Substitutions in a minibinder against the IL-18 receptor 1 TIR domain

The target was the TIR domain of human interleukin-18 receptor 1, the receptor's cytoplasmic signaling domain.

Target sequence: KTYDAFVSYLKECRPENGEEHTFAVEILPRVLEKHFGYKLCIFERDVVPGGAVVDEIHSLIEKSRRLIIVLSKSYMSNEVRYELESGLHEALVERKIKIILIEFTPVTDFTFLPQSLKLLKSHRVLKWKADKSLSYNSRFWKNLLYLM

Starting minibinder, 86 residues: SLEEIYKKMSSLAQYVVAADMLDKAVNLYPNDKKKAKEILDIVVKLAYKNKDYIQAFKDEVKFMAKSEKEAKEMIKYIEKKAKELN

Predicted complex (target, then binder):
């Protein structure tokens, strides 16, 4: 596998310093790549600018050991669903990729997710808590590193 | 000003800026403690009002420092400077 994880996050409709964007492209690689040596695929950073085609996203997910999904109230746009569908097929049928759900902001309605992700929510959802999770000693990072 | 630009940034963006500077100070500390402390002064000045940032910085120093002795020295310095500004 070329990457340790592909990172799926909301990349649109916010200021350039949006919290979800900063988390996905600054915080995650700072901890996982810089401090712990993992190799991440972050679409906006690692793919040529412009609209991604479904086939390119599927290829990058297939080259990854993990699919990290950053969930938020705004995440449920149609564009990220292709990433979810590809990763679910790989994880559930082929067992080639493990899915890690990060609840970046509280999500109260999971009806838009495929039913298989609803099952995974009970077992592999890591909750980001802005006042507690920044420290590398936090339960958030310990759990994420265990699942990597 | 730089401080004005920093204050307009989102919370996580502020943390990243200060954390990147912290990393530079930690890497420099074995070879130039004076310069490293000048950078730490700036890091603490940016973050001293946020206890979560200061705690995260102390934990990061433990992880990054070349030795436990240097980690303890930098952590003590960060605590001293944050107390002086509060």
């Amino acid at each position: 596998k070329t990457y340790d994880a592909f990172v799926s996050y909301l990349k649109e409709c916010r200021p350039e310093n949006g919290e979800e964007h900063t988390f996905a492209v600054e915080i995650l690689p700072r901890v996982l790549e810089k401090h712990f040596g993992y190799k991440l695929c972050i679409f906006e950073r690692d793919v040529v600018p412009g609209g991604a085609v479904v086939d390119e996203i599927h290829s990058l997910i297939e080259k990854s050991r993990r699919l990290i999904i950053v969930l938020s109230k705004s995440y449920m746009s149609n564009e990220v669903r292709y990433e979810l569908e590809s990763g679910l097929h790989e994880a559930l049928v082929e067992r080639k990729i493990k899915i890690i759900l990060i609840e970046f902001t509280p999500v109260t309605d999971f009806t838009f997710l495929p039913q298989s992700l609803k099952l995974l929510k009970s077992h592999r959802v890591l909750k980001w808590k802005a006042d507690k999770s920044l420290s590398y000693n936090s339960r958030f990072w310990k759990n994420l590193l265990y699942l990597m | 000003s730089l401080e004005e630009i920093y204050k307009k940034m989102s919370s996580l963006a502020q943390y990243v800026v200060a954390a990147d500077m912290l990393d530079k100070a930690v890497n420099l500390y074995p070879n130039d403690k004076k310069k490293a402390k000048e950078i730490l002064d700036i890091v603490v000045k940016l973050a001293y009002k946020n206890k979560d940032y200061i705690q995260a910085f102390k934990d990061e120093v433990k992880f990054m420092a070349k030795s436990e002795k240097e980690a303890k020295e930098m952590i003590k310095y960060i605590e001293k400077k944050a107390k002086e500004l509060n």

The site combined a mostly helical stretch of the target, from E19 to F36, with F104 and a segment from W128 to N137. The binder faced it mainly with helices 2 and 4. All structures and binding outcomes came from prediction, and none was measured. Each design was compared with the template, the best design up to that point.

S10T, in the binder loop before helix 2, likely left binding unchanged. Threonine kept the serine's hydrogen bond to target E19 and added some packing against that residue, with no evident benefit. The starting design remained the template.

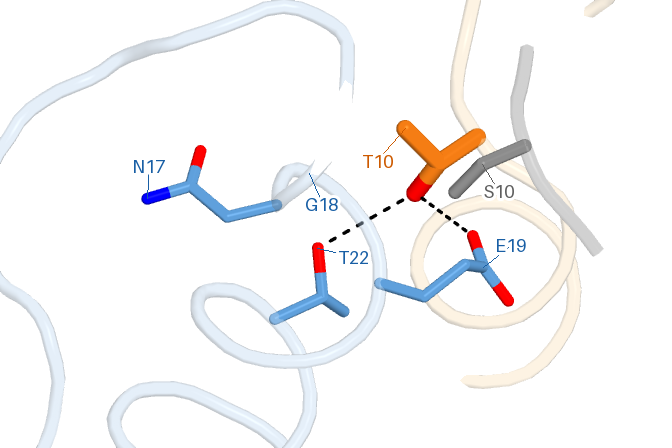
S10T near target N17, G18, E19 and T22, with the old side chain gray, the new one orange and target residues blue. The close-ups each come from a single predicted structure, whose polar contacts are dashed; the text goes by what most predictions agree on, which may be fewer bonds.

Relative to the template, D23W seemed to disfavor complex formation in the prediction. The helix 2 aspartate had formed salt bridges with target R30 and K34, which a bulky, neutral indole cannot replace. The variant could not be placed reliably, so lost charge pairing was only an inferred cause. D23 stayed.

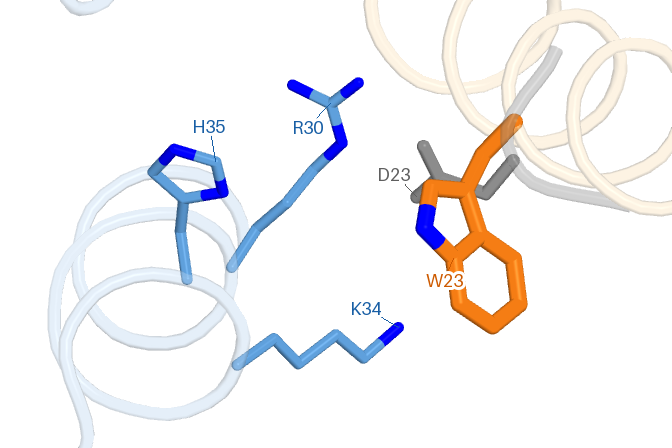
D23W beside target R30, K34 and H35.

A56M probably impaired binding severely. The alanine on helix 4 had rested against target L134, and the methionine variant had no dependable bound arrangement. A long side chain may not fit where the two surfaces approach so closely. Alanine was retained.

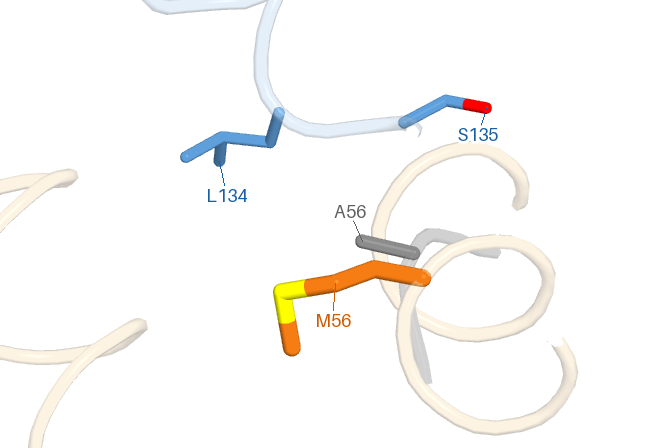
A56M with target L134 and S135.

The binder carrying D52K was predicted to underperform the template and was dropped. On helix 4, lysine kept the packing against target D131 and added a hydrogen bond to its backbone, while binder D20 gained a salt bridge to target K34. These apparently favorable contacts did not explain the result.

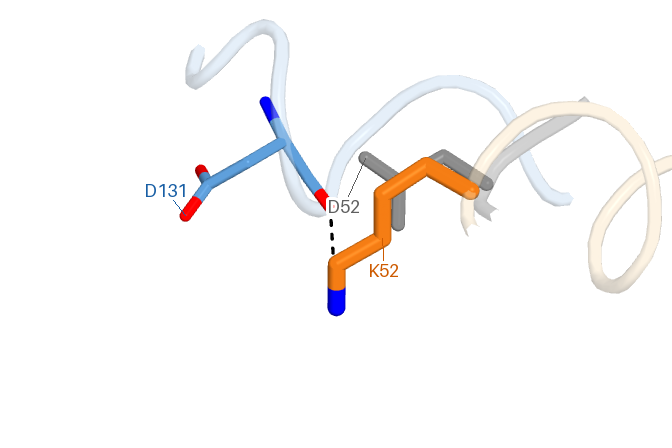
D52K next to target D131.

For Y53H, the short version was likely better binding. The helix 4 tyrosine had packed against target L134, whereas histidine only grazed it, and binder D23 gained a hydrogen bond to target H35. The smaller ring may have let the helices settle differently. This design became the template.

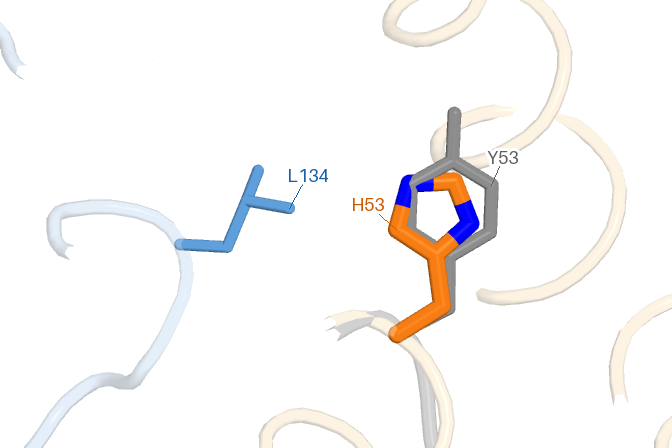
Y53H alongside target L134.

Compared with that template, D52Y+F63V was computed to favor complex formation. On helix 4, tyrosine extended the packing at position 52 from target D131 to K132, while valine kept target Y136 but lost F36. Binder S11 and N50 both gained hydrogen bonds to target D131. This comparison could not divide the credit, and both substitutions were carried forward.

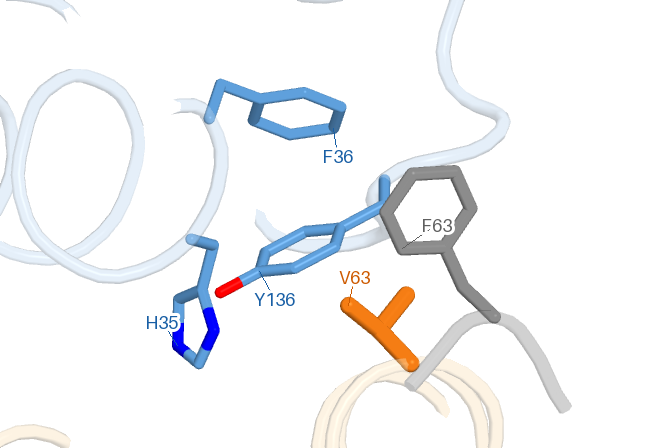
F63V among target H35, F36 and Y136.

The reversion Y52D probably weakened binding. Aspartate lost the contact with target K132 and put a negative charge back beside target D131. Binder S11 also lost its hydrogen bonds to target E19 and D131, although binder V63 and M64 gained some packing. This single change supported a contribution from Y52, perhaps through its broad, uncharged ring, and tyrosine stayed.

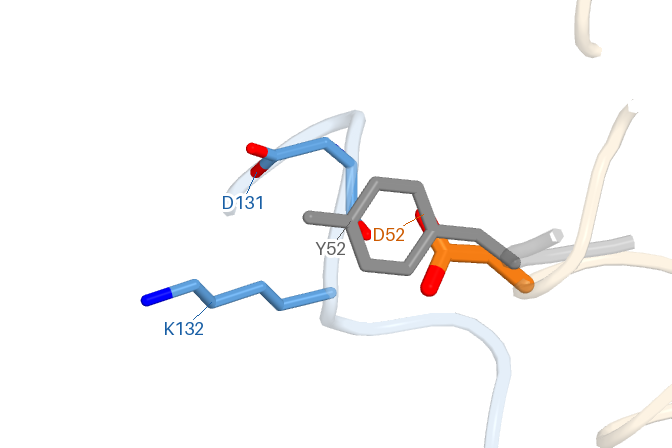
Y52D beside target D131 and K132.

With Y52W+M64D, the binder was predicted to fall far short of the template. Y52 had lain against target D131 and K132, and M64, farther along helix 4, against target H35. No trustworthy placement emerged for the variant. Either an oversized ring or a carboxylate in place of hydrophobic packing could have been responsible, and neither was kept.

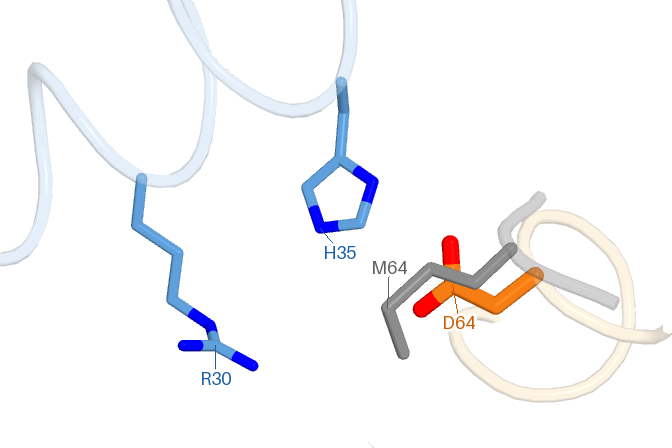
M64D with target R30 and H35.

M64H, in short, likely brought no change in binding. Histidine preserved the packing against target H35, hydrogen-bonded to it and reached target K34. Meanwhile, binder V16 and D59 lost their packing against target I27 and S135, respectively. The gains and losses may have cancelled, and the template kept methionine.

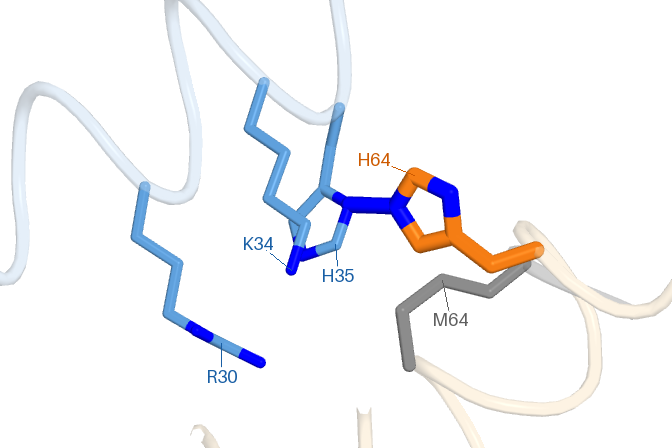
M64H near target R30, K34 and H35.

Relative to the template, H53Y+E79K left predicted complex formation about the same and was not adopted. Tyrosine restored packing against target L134, but binder S11 lost its hydrogen bonds to target E19 and D131. Position 79, on helix 5, had no stable target contact with either side chain. The earlier advantage of histidine was not evident here, possibly because of the accompanying substitution or the altered template.

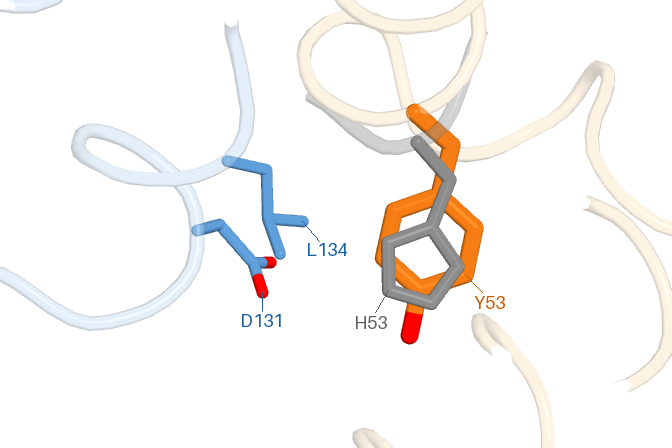
H53Y alongside target D131 and L134.

S10R+Y15M probably impaired binding greatly and was set aside. Binder S10 had touched target E19, and Y15 on helix 2 had spanned target I27 and L134, linking the two halves of the site. The variant's position on the target was too uncertain to interpret, so the loss could not be assigned to either substitution.

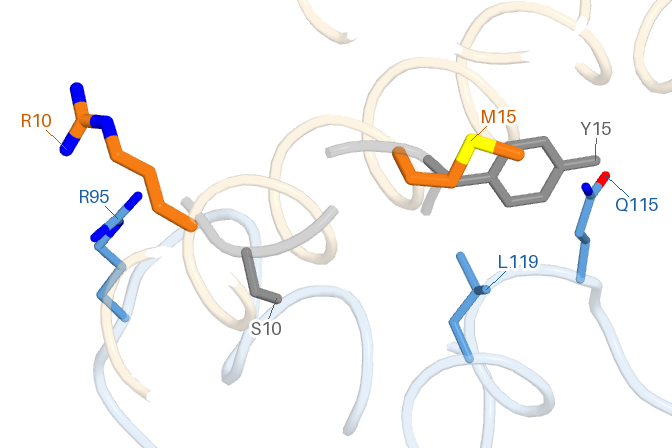
S10R+Y15M with target R95, Q115 and L119, the old binder laid onto the new pose.

The design carrying Q55K+V63F outperformed the template in predicted binding and replaced it. On helix 4, glutamine had made no lasting target contact, and lysine only brushed target S135. The restored phenylalanine reached target N137 as well as Y136, and binder Y15 gained a hydrogen bond to target R30. Wider coverage of the target loop by the ring was a plausible reason, but neither substitution was isolated.

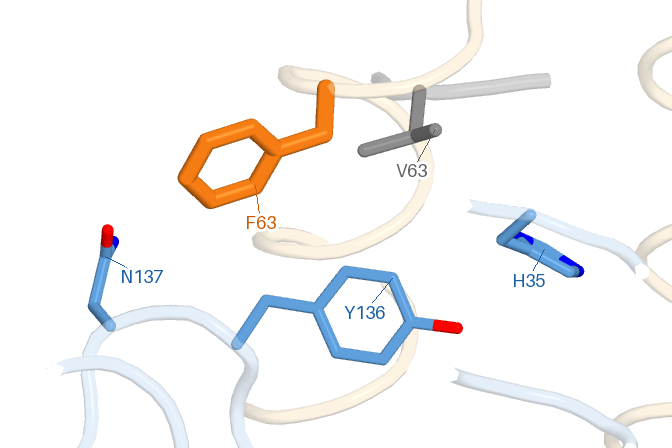
V63F among target H35, Y136 and N137.

The likely result of S10T+K37I was no change in binding. Threonine packed against target E19 without the serine's hydrogen bond, and position 37 on helix 3 made no consistent target contact before or after. The bond from binder Y15 to target R30 disappeared at little apparent cost. The template stood.

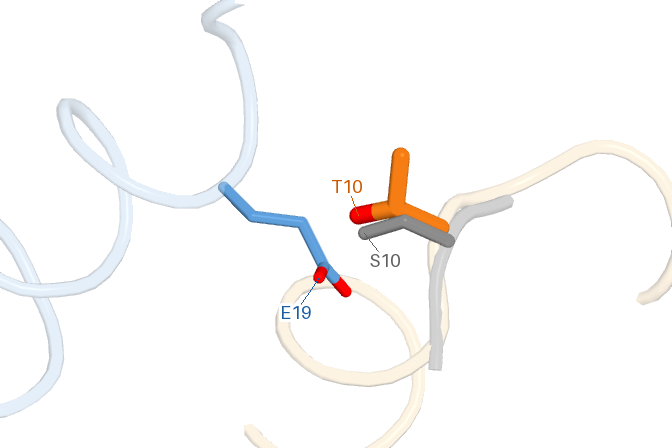
S10T next to target E19.

Against the template, S10H+A19Q appeared neutral for modelled complex formation. Histidine spread from target E19 onto G18 and T22. On helix 2, the alanine's backbone hydrogen bond to target R30 gave way to glancing glutamine contacts with target R30 and K34. Binder D23 lost its salt bridge to target R30 while binder E60 gained one to target K34, suggesting an even trade. Neither substitution was retained.

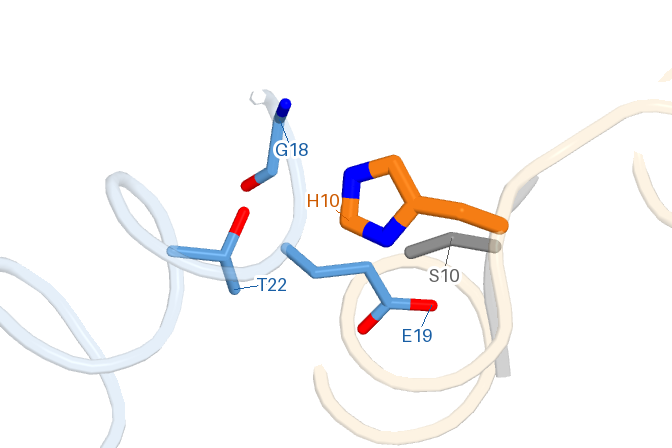
S10H near target G18, E19 and T22.

S10H+Y15M probably made no difference to binding, and the template was kept. Histidine again covered target G18, E19 and T22, while methionine held target L134 but gave up the tyrosine's contacts with target I27 and R30. This tolerance cast suspicion on arginine in S10R+Y15M, although the template had since changed and histidine might have compensated for the missing ring.

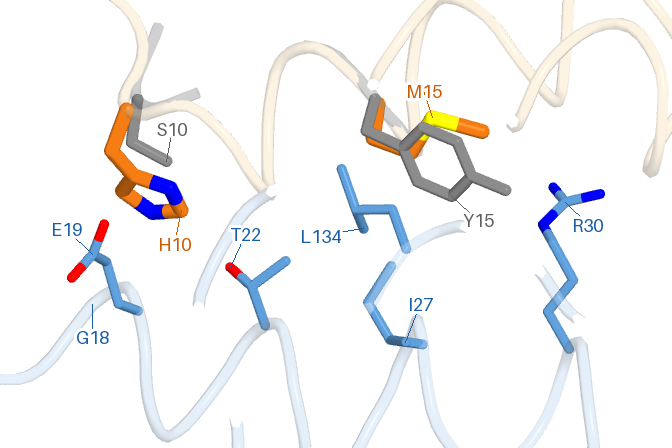
S10H+Y15M with target G18, E19, T22, I27, R30 and L134.

A binder with H53Y+F63N was predicted to bind less well than the template and was dropped. Tyrosine again packed against target L134, and binder S11 again lost its bond to target D131. Asparagine touched and hydrogen-bonded to target Y136 but, unlike phenylalanine, did not reach target N137. Either change could have contributed.

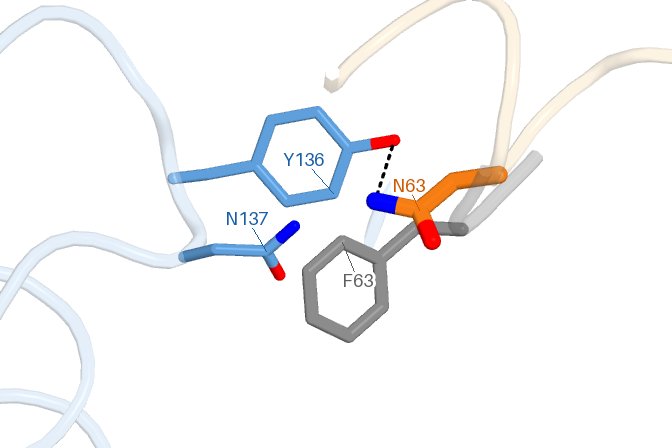
F63N beside target Y136 and N137.

For K55Q+E60M, the outcome was likely worse binding. Glutamine gave up only a faint contact with target S135. On helix 4, E60 had formed a salt bridge with target R30 and packed against target H35 and Y136, whereas methionine merely skimmed R30 and Y136. Binder Y15, A19 and D23 also lost their polar links to target R30. Disruption of this network was the more plausible cause, though it was not tested alone. The pair was not kept.

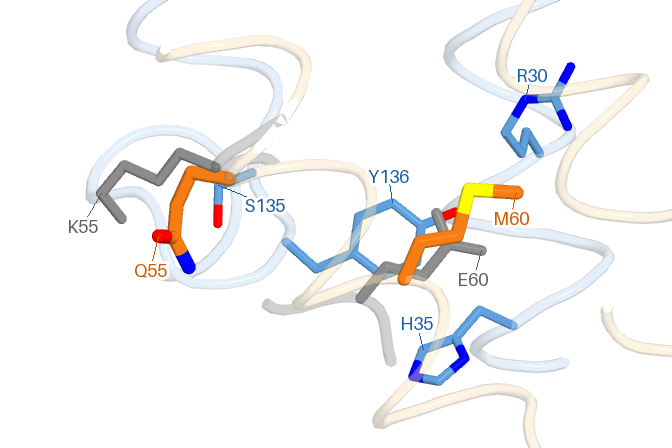
K55Q+E60M with target R30, H35, S135 and Y136.

Relative to the template, S10H+S11N seemed to leave computed complex formation unaffected. Histidine hydrogen-bonded to target T22 and the backbone of G18. At the start of helix 2, asparagine exchanged the serine's bond to target D131 for a backbone bond to target E19, and binder N50 also let go of D131. Gains on one side of the site may have offset losses on the other, and the template stayed.

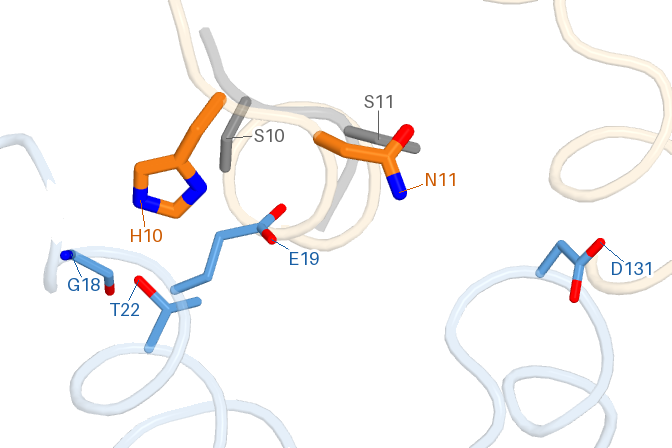
S10H+S11N near target G18, E19, T22 and D131.

F63Q probably had no effect on binding and was not adopted. Glutamine still packed against target Y136 but lost N137, and binder L12 lost contact with target T22 and F23. An aromatic ring at position 63 thus appeared dispensable, which weakened the idea that the ring itself explained the gain from Q55K+V63F.

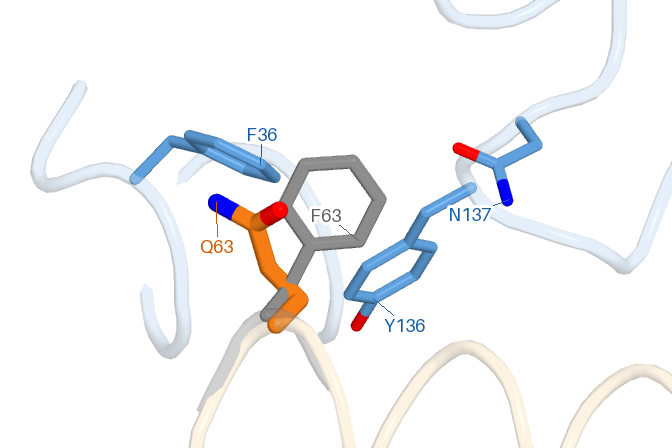
F63Q among target F36, Y136 and N137.

The best design overall was the template established by Q55K+V63F. It differed from the start by D52Y+Y53H+Q55K, had a confidently modelled interface and was predicted to bind far better.

Final sequence: SLEEIYKKMSSLAQYVVAADMLDKAVNLYPNDKKKAKEILDIVVKLAYKNKYHIKAFKDEVKFMAKSEKEAKEMIKYIEKKAKELN

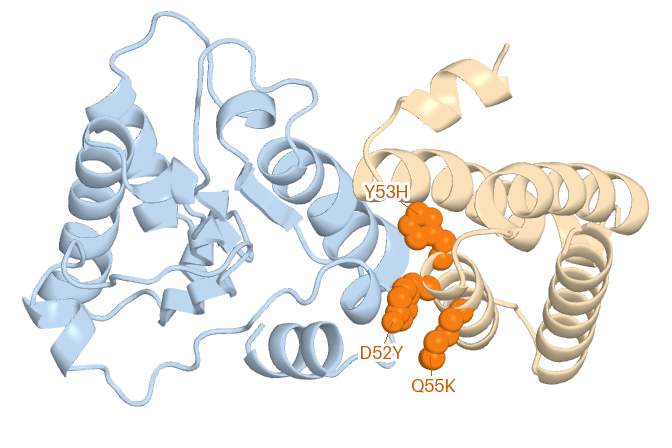
The whole final complex, with the target pale blue, the binder pale orange and the side chains that differ from the start as orange spheres.

Overall, the predictions favored acidic binder residues facing target R30 and K34. D20, D23 and E60 supplied these salt bridges, and designs that replaced D23 or E60 with hydrophobic side chains fared worse. Nearby, binder L12 lay against target F23, I27 and F104, and binder V16 against target E26 and I27, although neither position was varied. At target L134, the favored arrangement was a small alanine at binder position 56 and a hydrophobic surface at 15, with histidine preferred to tyrosine at 53 when compared alone.

Beside target D131 and K132, the predictions favored tyrosine at binder position 52 over aspartate, and aspartate over lysine. Binder position 63 accepted phenylalanine or glutamine against target Y136, position 64 accepted methionine or histidine against target H35, and position 10 tolerated serine, threonine or histidine. The predictions weighed most heavily against methionine at 56 and the pairs Y52W+M64D and S10R+Y15M, and extra hydrogen bonds alone were no assurance of better predicted binding.